Scientist: This site on Ribonuclease VapC from Bacteroidota mixes acidic and basic side chains with exposed hydrophobic ones, so a nanobody has to cover greasy surface without stranding charges away from water.

The target is: MKKYLLDTNICIYYLNGKFSLDTKIEEIGLDNCFVSEITIAELKFGAENSLYVERNRQVVSSFQSKIQIIPIFGALDFYAKEKSRLRKSGISVDEFDLLIGATAVTNGLIMVTNNQSHFRVIDNIEIADWTVKV

The starting nanobody is: QVQLVESGGGLVQAGGSLRLSCAASGFTVSDAENGWYRQAPGKQRELVAAIFVTGSTYYADFVKGRFTISRGNAKNTVYLQMNSLSVEDTAVYYCATSIPEGGRYTARIYWGQGTQVTVSS

Backbone model:
Amino acid sequence: MKKYLLDTNICIYYLNGKFSLDTKIEEIGLDNCFVSEITIAELKFGAENSLYVERNRQVVSSFQSKIQIIPIFGALDFYAKEKSRLRKSGISVDEFDLLIGATAVTNGLIMVTNNQSHFRVIDNIEIADWTVKV
Amino acid sequence: QVQLVESGGGLVQAGGSLRLSCAASGFTVSDAENGWYRQAPGKQRELVAAIFVTGSTYYADFVKGRFTISRGNAKNTVYLQMNSLSVEDTAVYYCATSIPEGGRYTARIYWGQGTQVTVSS
């Protein structure tokens, strides 16, 4: 069974009912979906920076309790090697994207994102975009 | 560039009604959190009502069922229908938007210039 790491924007779209992602995740099975702890940090920041902070804190807390979360510690060796390789090639990648992508690669997960160009430069990454129609 | 332009304020007698409009540009209102805040002289700005991306709504306790927030997607406009107005509702009303889709790493709050609502007894 294929297993997936959801990037932060995919999580935001899911929580906001966009792109029929609730249906997609139901078909895949929530047990096959994971997020990085970096994504949880980004969602928590978005809640603090919203119009109704308490409501959005509860939305993130509920999501956090249902989704499987992967710590970044096990991806740090790959992250460091990949960052060095990309820097020597003159390629700049956002630090959070690199950490999330490294987590996907080292855990054998398919990276789900609507920003494929952000992750495509990472060696051995497999990418899916659930925001496009088949 | 995000812009929010409020209209529909003015002078109204107590018990009357007003409809505030917030014309938005630079984003789609259905993709954002939209809200109305108000600020009376000498007081802090306070949230009056919000409508979330999902379409669910929030109203402050002082609204007491008198106000309704909505979106007009065809006109890309957020509305606040205010009924049964009282003198305590006198304030400058601000449209506000928080856009999560524009930046995966940041949410920003954008504000309109405000429209004056004055309720006379």

Colleague: Residues are numbered sequentially along each chain, without an antibody scheme. Each round edits the parent, the best design so far. All structures and effects on binding here are computed rather than measured.

Scientist: What does F52→N in CDR2 do?

Colleague: It is predicted to weaken binding. The phenylalanine lies against target Y52 and R55, whereas the asparagine variant cannot be placed reliably. A small neutral amide may offer too little in exchange for the ring.

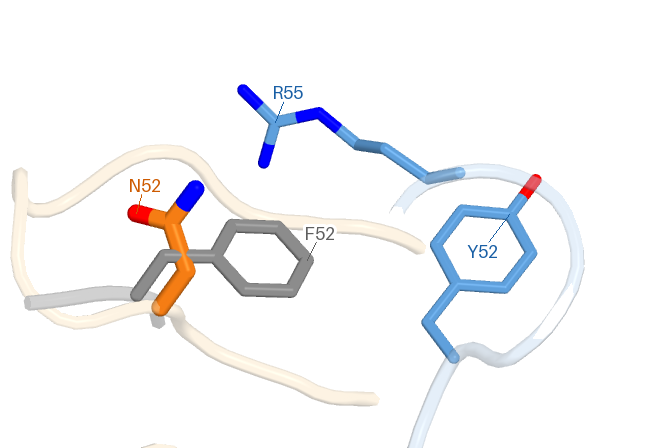
F52→N is shown near target Y52 and R55, with the old side chain gray, the new one orange and target residues blue. Dashes in these pictures mark polar contacts in a single prediction; some don't hold up in repeat predictions, and the text doesn't count them.

Scientist: And A107→P in CDR3?

Colleague: The modelled interaction gets stronger, and this becomes the parent. Alanine touches target N49 and forms a backbone hydrogen bond to it. Proline keeps that bond and rests against target F45 and G46. Its ring probably covers this helical surface better and may also steady the loop.

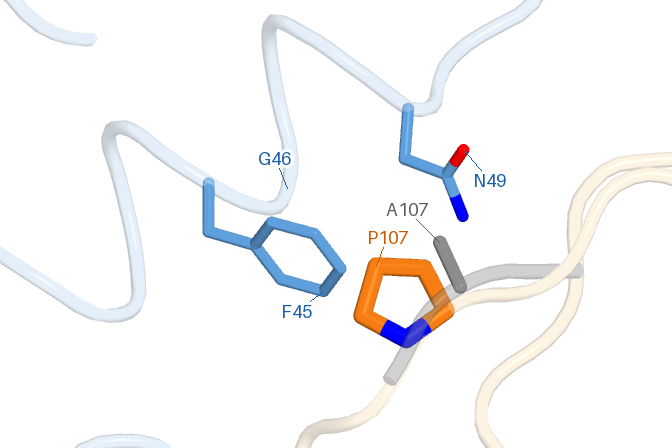
A107→P is shown with target F45, G46 and N49.

Scientist: How does Y58→I in CDR2 fare?

Colleague: It scores level with the parent, so tyrosine stays. Isoleucine gives up the contact with target Y52. Elsewhere, binder P107 gains contact with target N49, while binder Y105 loses target E42. These shifts may offset each other or simply matter little.

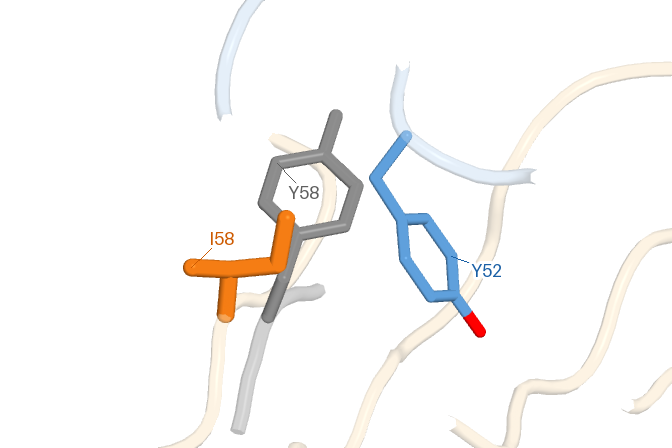
Y58→I appears beside target Y52.

Scientist: What about D31→W in CDR1?

Colleague: That is predicted to strengthen binding and is carried forward. Aspartate forms a salt bridge with target K18; tryptophan instead spreads across target Y13, K18 and F19. Covering these aromatic rings and the lysine's hydrocarbon stem seems worth more than an exposed charge pair.

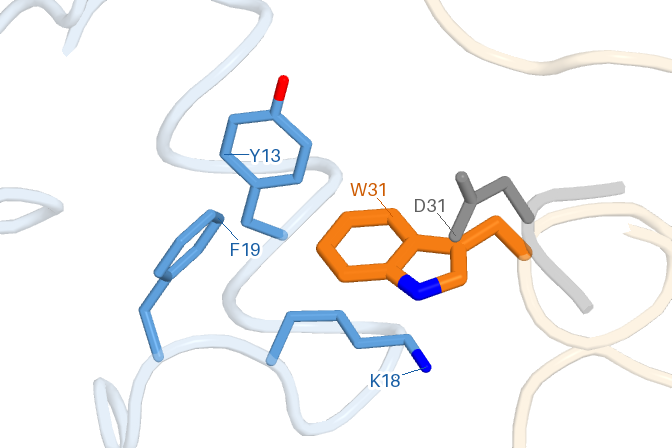
D31→W is drawn with target Y13, K18 and F19.

Scientist: Back in CDR2, what happens with Y58→L?

Colleague: It scores far below the parent. Leucine also loses target Y52, but since isoleucine is tolerated, that alone is an unlikely cause. Here binder E33 loses its hold on target L51 and N56 and leans on target Y52 instead. That rearrangement may be the cost, despite new contacts from binder A50 to target Y52 and binder W111 to target L51.

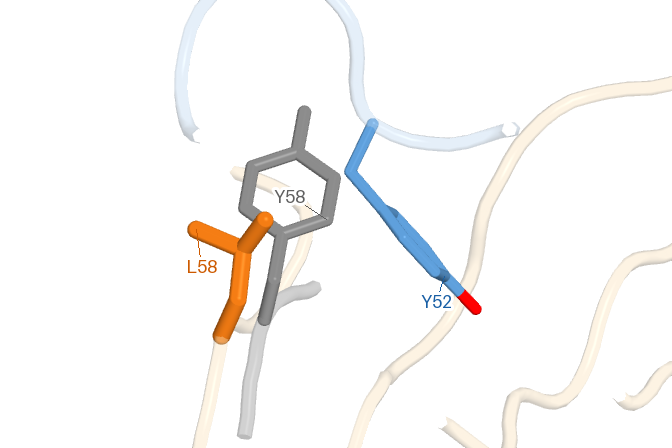
Y58→L is shown next to target Y52.

Scientist: And Y105→G in CDR3?

Colleague: The modelled interaction gets much weaker. Tyrosine nestles among target T8, I12, E42 and G46, while glycine only grazes target T8, N9 and I12. Removing the ring presumably leaves a hollow, which a new contact between binder T106 and target F45 cannot make up for.

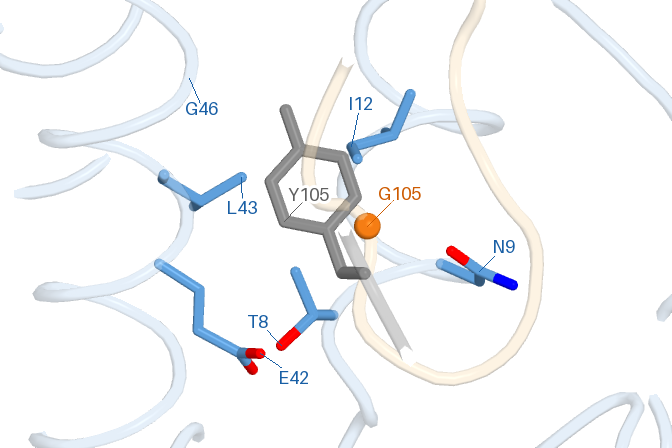
Y105→G appears among target T8, N9, I12, E42, L43 and G46.

Scientist: What does the round with G103→P in CDR3 give?

Colleague: It scores below the parent. Glycine brushes target N115 and H118, and proline sits more firmly against H118, so the contacts don't explain the loss. The loop may need a backbone shape that proline cannot adopt.

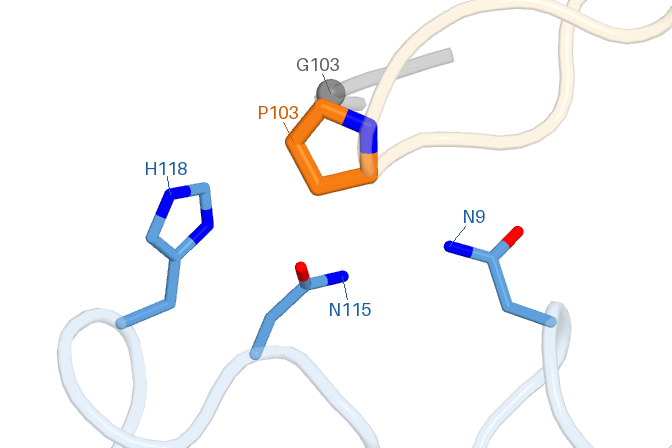
G103→P is drawn with target N9, N115 and H118.

Scientist: How about T97→L, at the base of CDR3?

Colleague: It is predicted to weaken binding greatly. Threonine only just reaches target L51, and with leucine no dependable arrangement of the complex emerges. So slight a contact explains little; threonine may instead support the loop's shape.

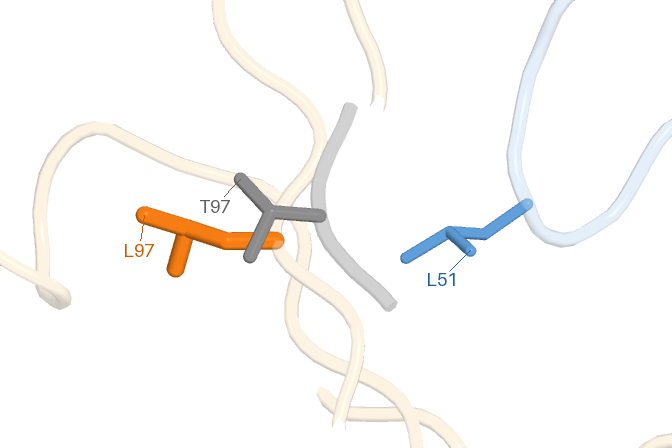
T97→L is shown near target L51.

Scientist: What comes of R104→H in CDR3?

Colleague: Predicted binding weakens. Arginine forms salt bridges with target E42, D94 and D97 and lies against target D94 and F96. Histidine hydrogen-bonds to E42 and D94 and still touches D94, but being shorter and mostly neutral, it probably suits this acidic cluster less well.

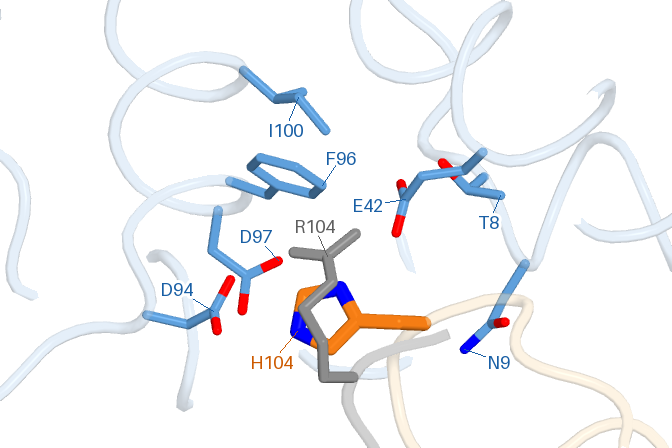
R104→H appears with target residues including E42, D94, F96 and D97.

Scientist: And F52→D in CDR2?

Colleague: The modelled interaction is about unchanged, so the parent keeps phenylalanine. Aspartate trades packing against target Y52 and R55 for a salt bridge to R55. Binder E33 also gains a hydrogen bond to the target Y52 backbone, while binder R104 loses its packing against target D94. The charge pair plausibly repays the lost ring in a way neutral asparagine cannot.

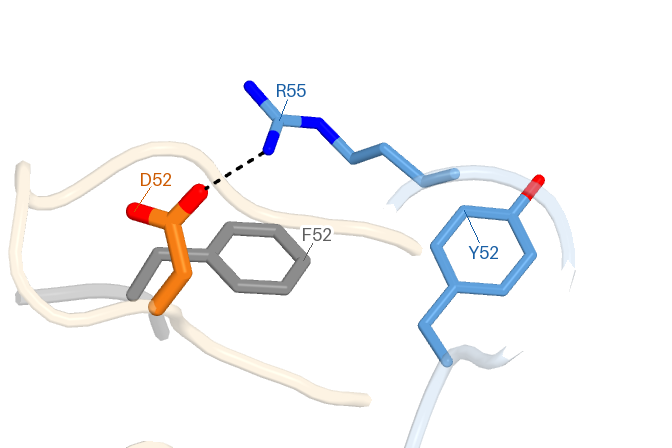
F52→D is drawn beside target Y52 and R55.

Scientist: What does E33→Y in CDR1 do?

Colleague: It scores far below the parent. Glutamate rests against target L51 and hydrogen-bonds to that residue's backbone and to target N56. The tyrosine variant has no trustworthy placement, so I can only infer that a bulky ring cannot reproduce these bonds.

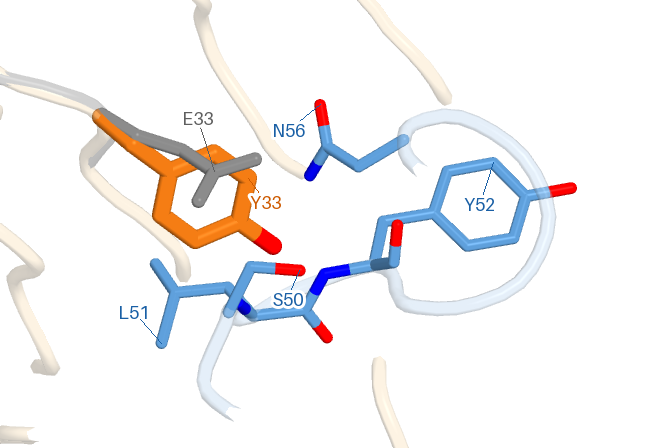
E33→Y is laid onto the earlier design's pose, near target S50, L51, Y52 and N56.

Scientist: And a smaller residue there, E33→V?

Colleague: The modelled interaction again gets much weaker, with the binding geometry uncertain. Valine's side chain cannot hydrogen-bond to target L51 or N56. With both large and small replacements faring badly, glutamate's reach and polar tip seem to matter more than size alone.

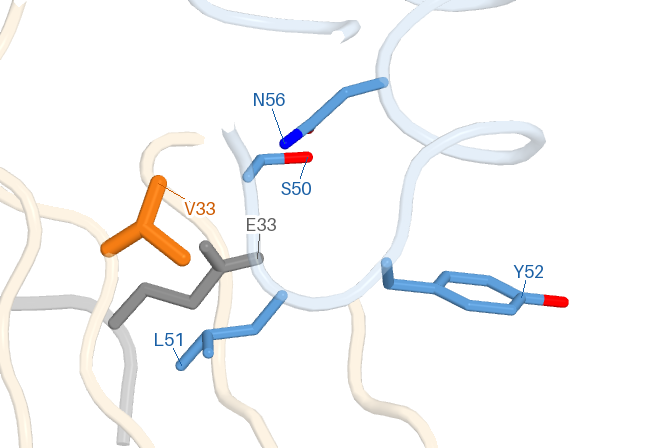
E33→V is shown with target S50, L51, Y52 and N56.

Scientist: How does W31→M in CDR1 compare?

Colleague: It is predicted to weaken binding. Methionine keeps target K18 but loses target Y13 and F19, while binder R104 shifts its packing from target D94 to E42. As the starting aspartate also suggests, this patch appears to prefer a broad aromatic face.

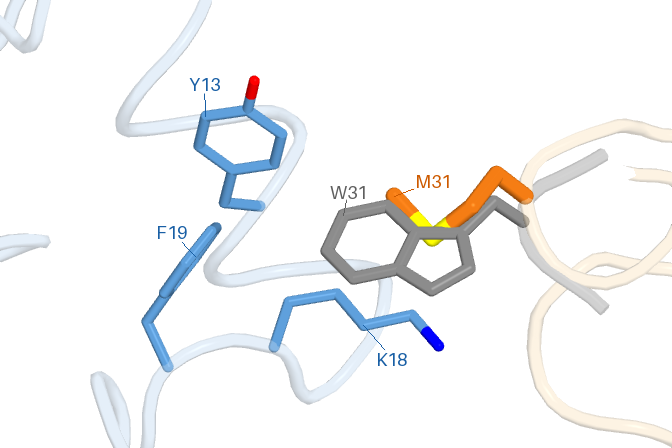
W31→M appears beside target Y13, K18 and F19.

Scientist: What about T97→D in CDR3?

Colleague: That scores far below the parent. Threonine's glancing contact with target L51 gives way to a complex that cannot be modelled with confidence. Greasy leucine and charged aspartate both cost a great deal, which hints that the nanobody's own structure favors a small, branched residue here.

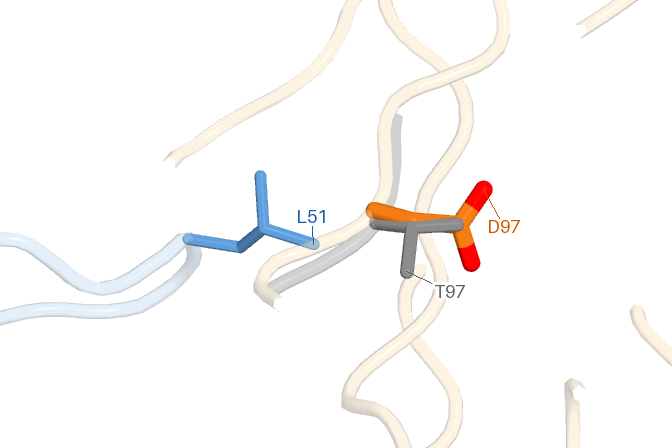
T97→D is drawn near target L51.

Scientist: And R104→Y in CDR3?

Colleague: The modelled interaction gets weaker. Tyrosine still lies against target D94, but the salt bridges and the contact with target F96 disappear. Taken with histidine, this points to a preference for a long, positively charged side chain.

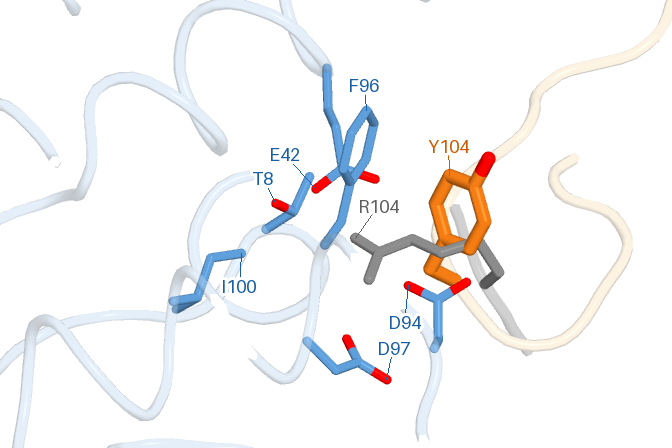
R104→Y is shown with target residues including E42, D94, F96 and D97.

Scientist: What happens in the round with P100→S in CDR3?

Colleague: It scores above the parent and replaces it. Proline merely skims target I12, and serine has no lasting target contact, so the gain looks indirect. Binder S98 now hydrogen-bonds to the target N49 backbone, and binder Y105 reaches target L43. A small residue free of proline's constraint may let its neighbors settle.

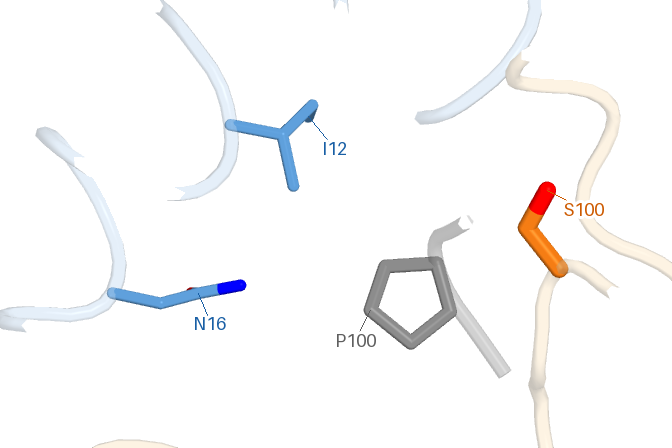
P100→S appears near target I12 and N16.

Scientist: And S100→R at that same position?

Colleague: It is predicted to weaken binding sharply, so serine stays. Where serine holds nothing steadily, arginine makes only faint contact with target N9. Binder G103 loses its backbone hydrogen bond to that N9, and binder A96 and Y105 lose target L51 and L43, respectively. Binder S56 does gain a hydrogen bond to target R55, but the large charged side chain probably unsettles CDR3.

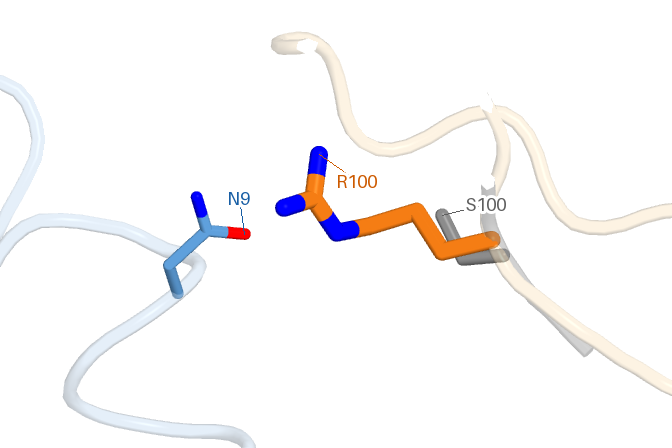
S100→R is drawn beside target N9.

Scientist: Which design comes out best overall?

Colleague: The one carrying D31→W, P100→S and A107→P. It scores far above the start, with moderate confidence in the predicted interface.

Its sequence is: QVQLVESGGGLVQAGGSLRLSCAASGFTVSWAENGWYRQAPGKQRELVAAIFVTGSTYYADFVKGRFTISRGNAKNTVYLQMNSLSVEDTAVYYCATSISEGGRYTPRIYWGQGTQVTVSS

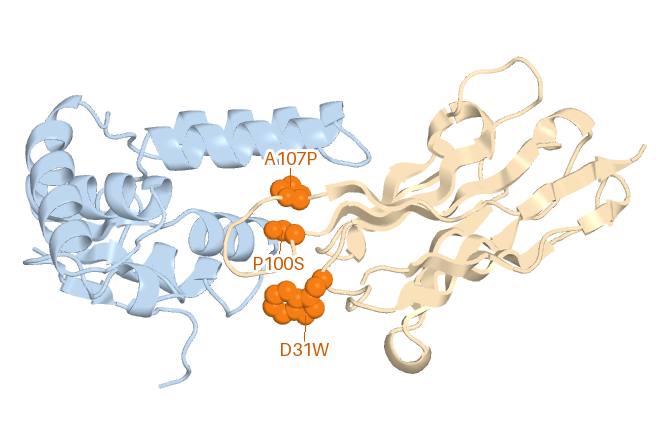
The whole final complex is shown with the target pale blue, the binder pale orange and side chains that differ from the start as orange spheres.

Scientist: So what does this target want from a binder?

Colleague: The predictions favor a broad aromatic at binder position 31, over target Y13, K18 and F19, and glutamate at binder 33, bonding to target N56 and the L51 backbone. In CDR3 they favor arginine at 104 for the target's acidic cluster, tyrosine at 105 to fill the space by target I12 and E42, and proline at 107 against target F45 and G46. Binder 52 can meet target R55 with either a ring or a negative charge.

Residues with little direct contact also seem to count: the predictions favor threonine at binder 97, serine at 100 and glycine at 103, and argue against bulkier replacements there. They also disfavor asparagine at binder 52, leucine at 58, removing the charge at 104 or the ring at 105, and edits that pull binder E33 from its hydrogen-bond partners.